# Nanobody design against a Devosia HicA toxin

A histidine on a strand, with an isoleucine and several basic side chains nearby, marks this site on the type II toxin-antitoxin system HicA family toxin from Devosia. Every structure and binding outcome here comes from computation rather than experiment.

Target sequence: MLSDSREIVRRLEADGFALVSTRGSHHKYRHSGTGRVVILPHPRRDIPIGTVRSIYRQAGWSTDDSH

Starting nanobody (VHH): QVQLQESGGGLVQPGGSLRLSCAASGLISDDNVMSWYRQAPGKERELVATTFWDDFPPQYADSVKGRFTISRDNAKNTVSLQMNSLKPEDTAVYYCNLLDYYDDDLYEYWGQGTQVTVSS

A model of the two together, with the target as the first chain:
């Protein structure tokens, strides 16, 4: 799983999410096709694994790392 | 420590209505997102609806749009889910979820769940 917010944002954008608002360090992305919303700390390096899993769940990405 | 308490689940006939509530207690920042998820037996937990701390419109899964309405009461830190026109496929355990965006961090909390059963 990606743990750098810049990489996560790049993947979100590739997936069809676009930035719709910011509040402090928290950036809100929305997918126009599905209406799914992801809010993440940005910029942030070395995001803790529990937080990464939460971001993945928001995005609808698989969090199954097979362990 | 944040705690979430769901209520309002039960048994209802197809076409019926239920209103779920989730009360959050403890220290929560103003920047929080409250959601409802559900999980049917043998299925993965899926997002149902989300409400945000700002004016941003609520989010709904396609399967519930037009039937379910999420609302929040910021004074009580309570989120509700009005479920109308219920169908057997809405049968699941419904979980309250809170994302607390504190400083540069994100904290996630889950309730214990409340059962909703729509009998055909």
């Amino acid at each position: 799983m990606l743990s750098d917010s810049r990489e996560i944002v790049r993947r979100l954008e590739a997936d069809g999410f676009a930035l719709v608002s910011t509040r402090g360090s928290h950036h809100k992305y929305r997918h126009s096709g599905t209406g799914r919303v992801v809010i993440l700390p940005h910029p942030r390096r070395d995001i803790p694994i529990g937080t990464v899993r939460s971001i993945y769940r928001q995005a609808g990405w698989s969090t199954d790392d097979s362990h | 420590q944040v705690q979430l308490q769901e209520s309002g689940g039960g048994l209802v006939q197809p076409g019926g209505s239920l209103r779920l509530s989730c009360a959050a207690s403890g220290l929560i920042s103003d920047d929080n997102v409250m959601s409802w998820y559900r999980q049917a037996p043998g299925k993965e937990r899926e997002l149902v609806a989300t409400t945000f701390w700002d004016d941003f419109p609520p989010q709904y899964a396609d399967s519930v749009k037009g039937r379910f309405t999420i609302s929040r009461d910021n004074a009580k830190n309570t989120v509700s889910l009005q479920m109308n026109s219920l169908k057997p496929e809405d049968t699941a355990v419904y979980y309250c979820n809170l994302l607390d965006y504190y400083d540069d961090d994100l904290y996630e909390y889950w309730g214990q769940g409340t059962q909703v059963t729509v009998s055909s």

Numbering runs sequentially along each chain, not by an antibody scheme. Initially, the binder's CDR1 and CDR2 meet the target strands around R23, K28 and V37, while CDR3 reaches that histidine, H26, along with I39, loop residue R44 and the helix bearing T51 to Q58. Each candidate mutates the baseline, the best binder design so far.

Candidate 1. Q59->Y replaces a CDR2 glutamine that rests on target G35 and R36 and hydrogen-bonds to the V37 backbone. The predicted outcome is a gain of affinity, and the mutation is kept. Tyrosine loses the hydrogen bond but still covers G35 and R36, so a broad ring probably suits this surface better.

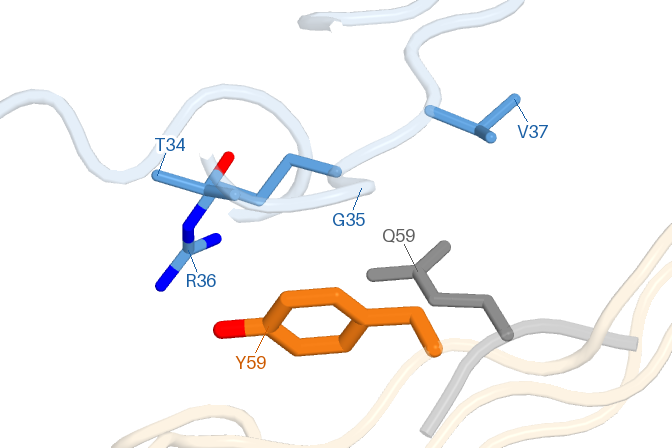
Q59->Y, with the old side chain gray, the new one orange and target T34, G35, R36 and V37 blue. In every panel, a dashed line is a polar contact in that particular model; the description keeps to bonds found in a majority of the models.

Candidate 2. Y59->D + L99->Y changes that tyrosine and a CDR3 leucine lying against target Q58. The computed outcome is a large loss of binding. No reliable bound arrangement emerges, so contacts cannot explain the loss or assign it to either mutation.

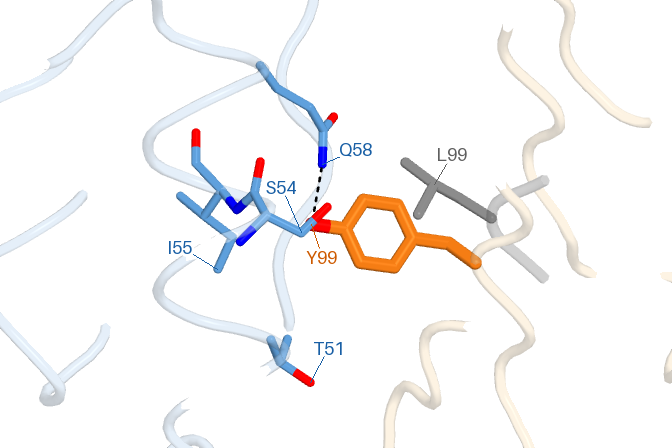
L99->Y beside target T51, S54, I55 and Q58.

Candidate 3. L99->H alters only the leucine against target Q58. Carrying it, the binder is predicted to bind worse than the baseline. Histidine keeps that contact and adds a hydrogen bond to target S54, suggesting that leucine's nonpolar shape matters more here than an extra polar link.

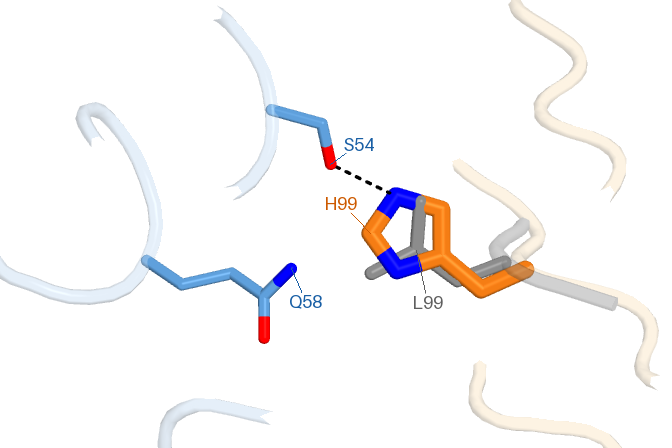
L99->H beside target S54 and Q58.

Candidate 4. D54->Y replaces a CDR2 aspartate that forms a salt bridge with target K28. This makes for a looser binder in the model. Tyrosine finds no lasting partner, and binder F56 also loses touch with K28. The aspartate may help hold that lysine against CDR2.

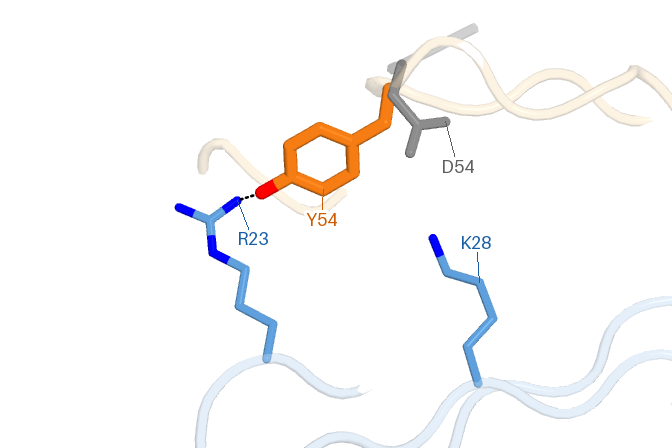
D54->Y near target R23 and K28.

Candidate 5. F52->M + E108->L changes a CDR2 ring on target V37 and a CDR3 glutamate that hydrogen-bonds to target S54 and pairs with R57. The predicted outcome is a steep loss of affinity. The binder's placement becomes too uncertain to read. Leucine cannot form the salt bridge, but its share of the loss is unknown.

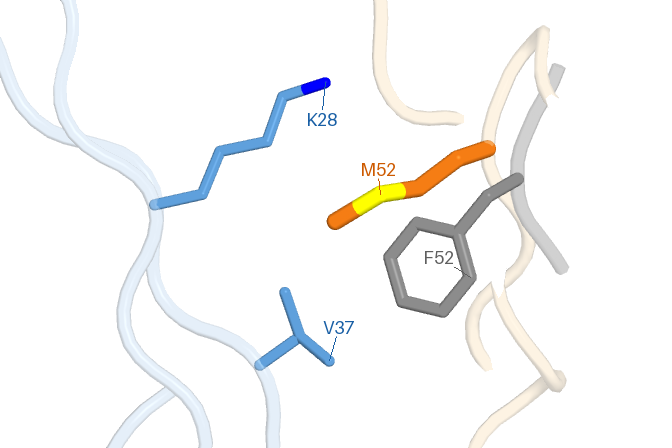
F52->M near target K28 and V37.

Candidate 6. D104->Q replaces a CDR3 aspartate that hydrogen-bonds to target S25 and, through its backbone, to R44. The computed outcome is no real change in binding, and the baseline stands. Only the backbone bond survives, so the charge and the S25 link appear dispensable.

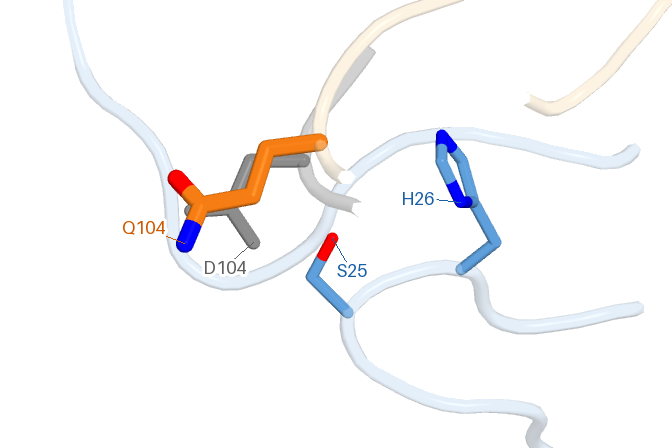
D104->Q beside target S25 and H26.

Candidate 7. D31->F replaces a CDR1 aspartate that lies against target R23 and forms a salt bridge with it. With this mutation the binder is expected to bind better, and it becomes the baseline. Phenylalanine stays against R23. An aromatic face can sit well on arginine, which plausibly outweighs the lost charge pair.

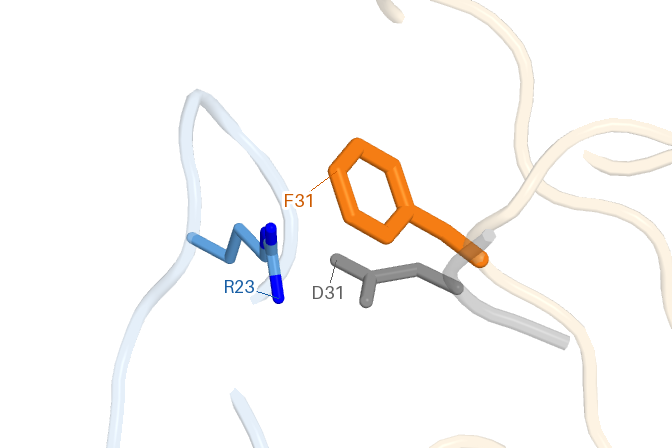
D31->F beside target R23.

Candidate 8. F56->Q replaces a CDR2 ring touching target V20, K28, R30 and V37. The modelled binder is neither tighter nor looser, so F56 stays. Glutamine only grazes K28, R30 and V37, while the backbone of binder D105 gains a hydrogen bond to target H26, perhaps offsetting the lost packing.

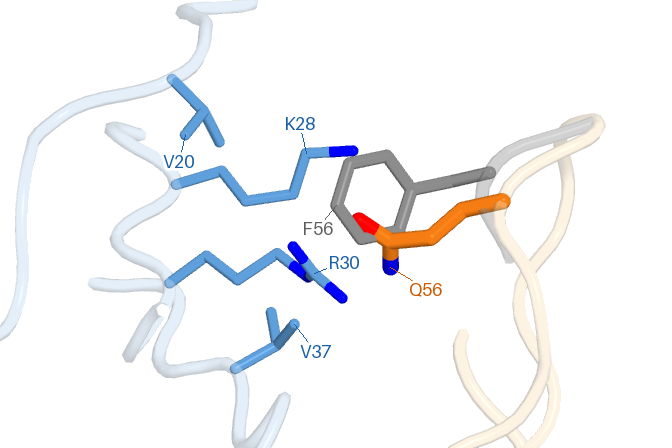
F56->Q among target V20, K28, R30 and V37.

Candidate 9. Y59->F + L106->N changes the ring over target T34, G35 and R36 and a CDR3 leucine against target T51. The prediction is a gain of affinity, and both mutations carry forward. F59 still covers G35 and R36, and N106 hydrogen-bonds to T51. Binder D105 gains a backbone bond to target H26, while D104 releases target S25. The new polar contacts may help, though this pair isolates neither mutation.

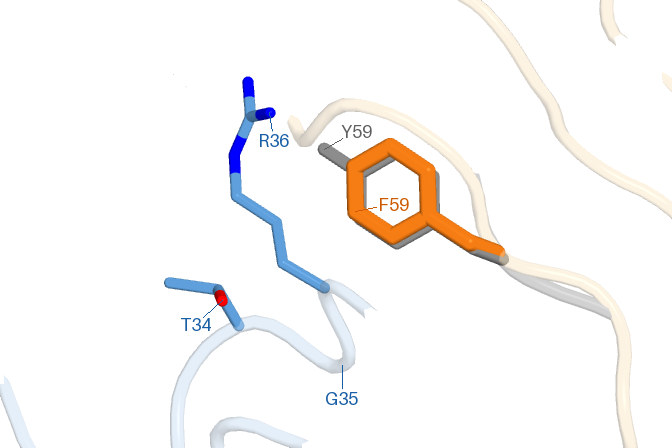
Y59->F beside target T34, G35 and R36.

Candidate 10. F59->Y + N106->I alters the ring on target G35 and R36 and the asparagine bonded to target T51. The computed outcome is a loss of binding. Tyrosine keeps the same partners, whereas isoleucine trades the hydrogen bond for nonpolar contact with target P41 and T51. Among other shifts, binder D30 loses a salt bridge to target R23. Lost polar contacts are a plausible cause.

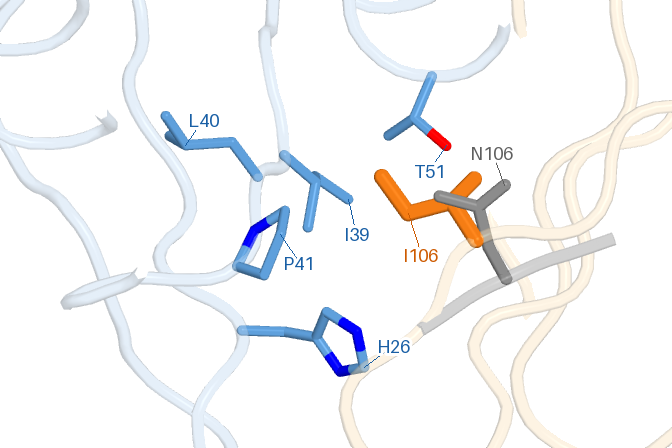
N106->I among target H26, I39, L40, P41 and T51.

Candidate 11. D105->H replaces a CDR3 aspartate whose backbone hydrogen-bonds to target H26. Carrying it, the binder is predicted to bind like the baseline, which is retained. Histidine merely brushes H26 and R44, and binder W53 leaves target I39. The side chain at 105 seems to contribute little in this setting.

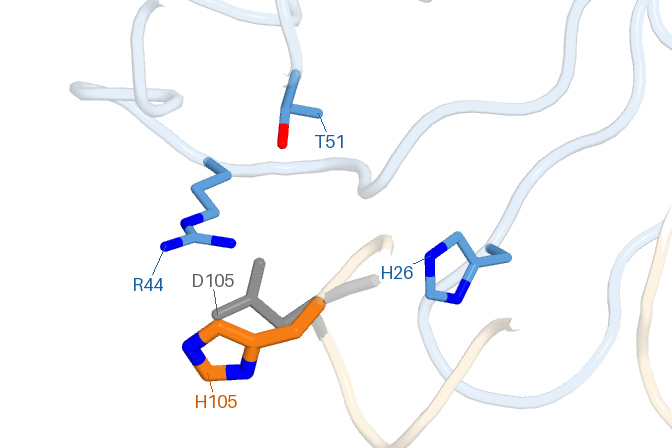
D105->H near target H26, R44 and T51.

Candidate 12. W53->E + Y101->L + D104->N changes a CDR2 tryptophan on target I39, a CDR3 tyrosine on target H26 and I39, and the aspartate whose backbone bonds to target R44. Together they are expected to make a looser binder. E53 forms a salt bridge with target R23, while L101 and N104 keep their predecessors' partners. Losing aromatic surface around I39 may be the cost.

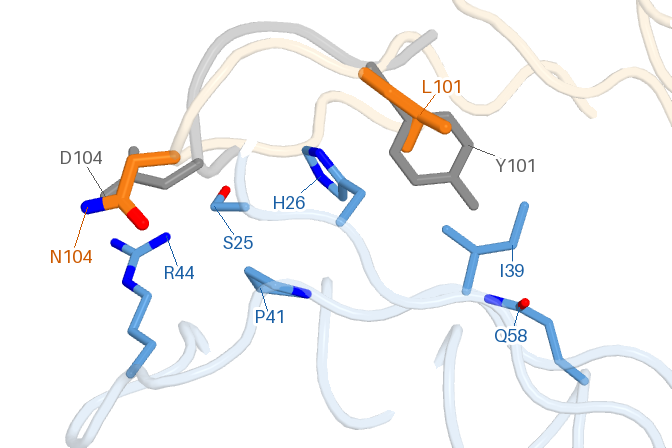
D104->N and Y101->L with target S25, H26, I39, P41, R44 and Q58.

Candidate 13. Y101->L alone replaces the ring against target H26 and I39. The predicted outcome is a loss of affinity. Leucine touches both residues, and binder F52 and N106 gain contacts, although D103 loses its backbone bond to target S25. A flat ring probably fits against the histidine better than a branched chain does.

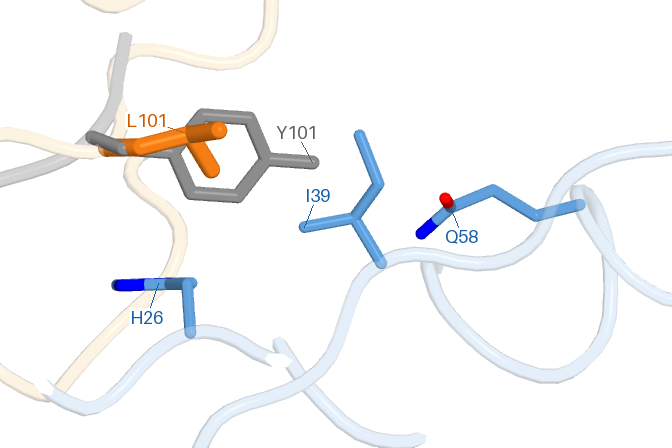
Y101->L beside target H26, I39 and Q58.

Candidate 14. F52->M alone replaces the ring on target V37. The modelled outcome is a loss of binding. Methionine touches target K28 and V37, but the binder shifts: F31 gains contacts with target S21, T22 and K28, while W53 leaves target I39 and F56 leaves K28 and V37. The rigid phenylalanine may keep CDR2 seated.

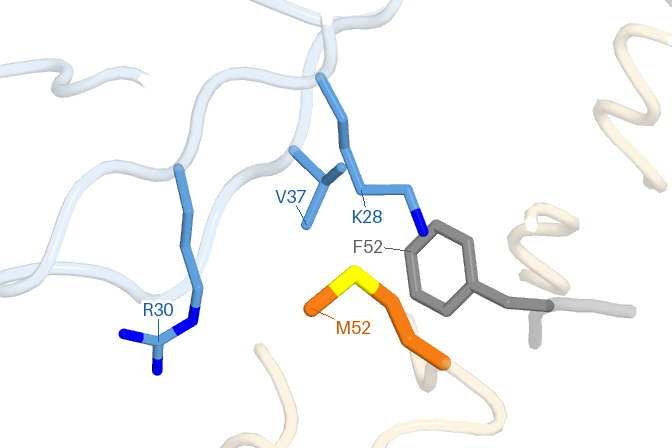
F52->M among target K28, R30 and V37.

Candidate 15. V33->T + F59->Y + Y101->F changes a CDR1 valine grazing target I39, the ring on target G35 and R36, and the ring on target H26 and I39. Carrying these, the binder is predicted to bind better, and all are kept. T33 and F101 retain the earlier partners, and Y59 adds target T34. Binder D104, D105 and N106 gain contacts with target S25, P48 and H26 respectively, while D54 loses its salt bridge and D103 its backbone bonds. CDR3 may settle more favorably, but no single mutation can take the credit.

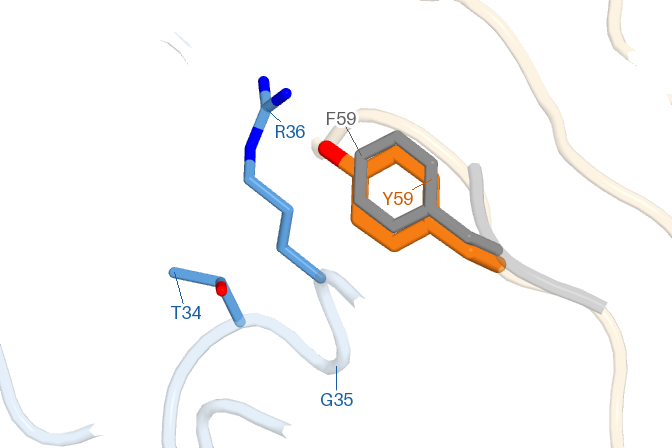
F59->Y beside target T34, G35 and R36.

Candidate 16. N106->L replaces an asparagine that now hydrogen-bonds to target H26, S54 and the I39 backbone, and through its own backbone to T51. The mutation makes the modelled binder looser, so N106 stays. Leucine only skims target I39, T51, S54 and Q58, and binder D30, F31 and D105 lose contacts while F52, D54 and E108 gain some. Asparagine's amide probably ties the target's strands and helix to CDR3 in a way a hydrocarbon cannot.

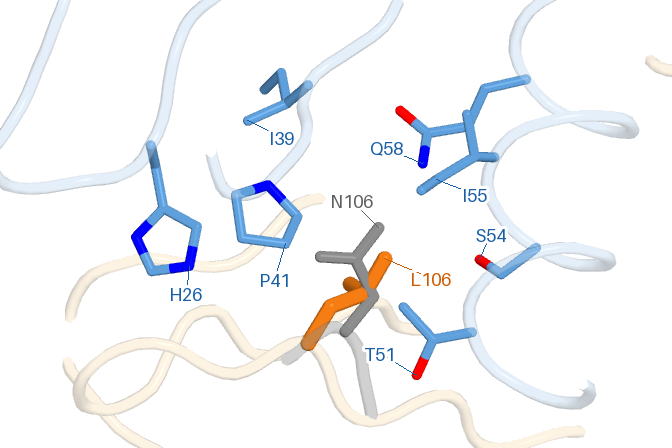
N106->L among target H26, I39, P41, T51, S54, I55 and Q58.

The best design is candidate 15, which differs from the start by D31->F + V33->T + Q59->Y + Y101->F + L106->N and is predicted to bind far better.

Final sequence: QVQLQESGGGLVQPGGSLRLSCAASGLISDFNTMSWYRQAPGKERELVATTFWDDFPPYYADSVKGRFTISRDNAKNTVSLQMNSLKPEDTAVYYCNLLDFYDDDNYEYWGQGTQVTVSS

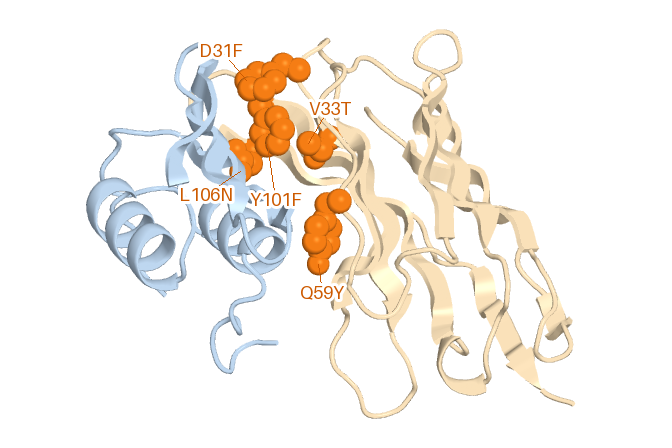
The final complex, with the target pale blue, the binder pale orange and side chains that differ from the start as orange spheres.

Against this target, the predictions favor aromatic binder residues over the strands: phenylalanine at 31 on R23, phenylalanine at 52 on V37, and tyrosine or phenylalanine at 59 on G35 and R36 and at 101 on H26 and I39. The best design uses Y59 and F101, though the effect of the hydroxyl is never isolated. The predictions also favor asparagine at 106 for hydrogen bonding between strands and helix, and leucine at 99 against target Q58. Binder E108 and framework residues Y37 and W110 meet target R57, but none is varied alone.

Binder positions 56, 104 and 105 each tolerate the polar replacement tried singly. The changes to avoid, on these predictions, are leucine and probably isoleucine at 106, flexible or branched substitutes for the rings at 52 and 101, histidine and possibly tyrosine at 99, and tyrosine in place of D54.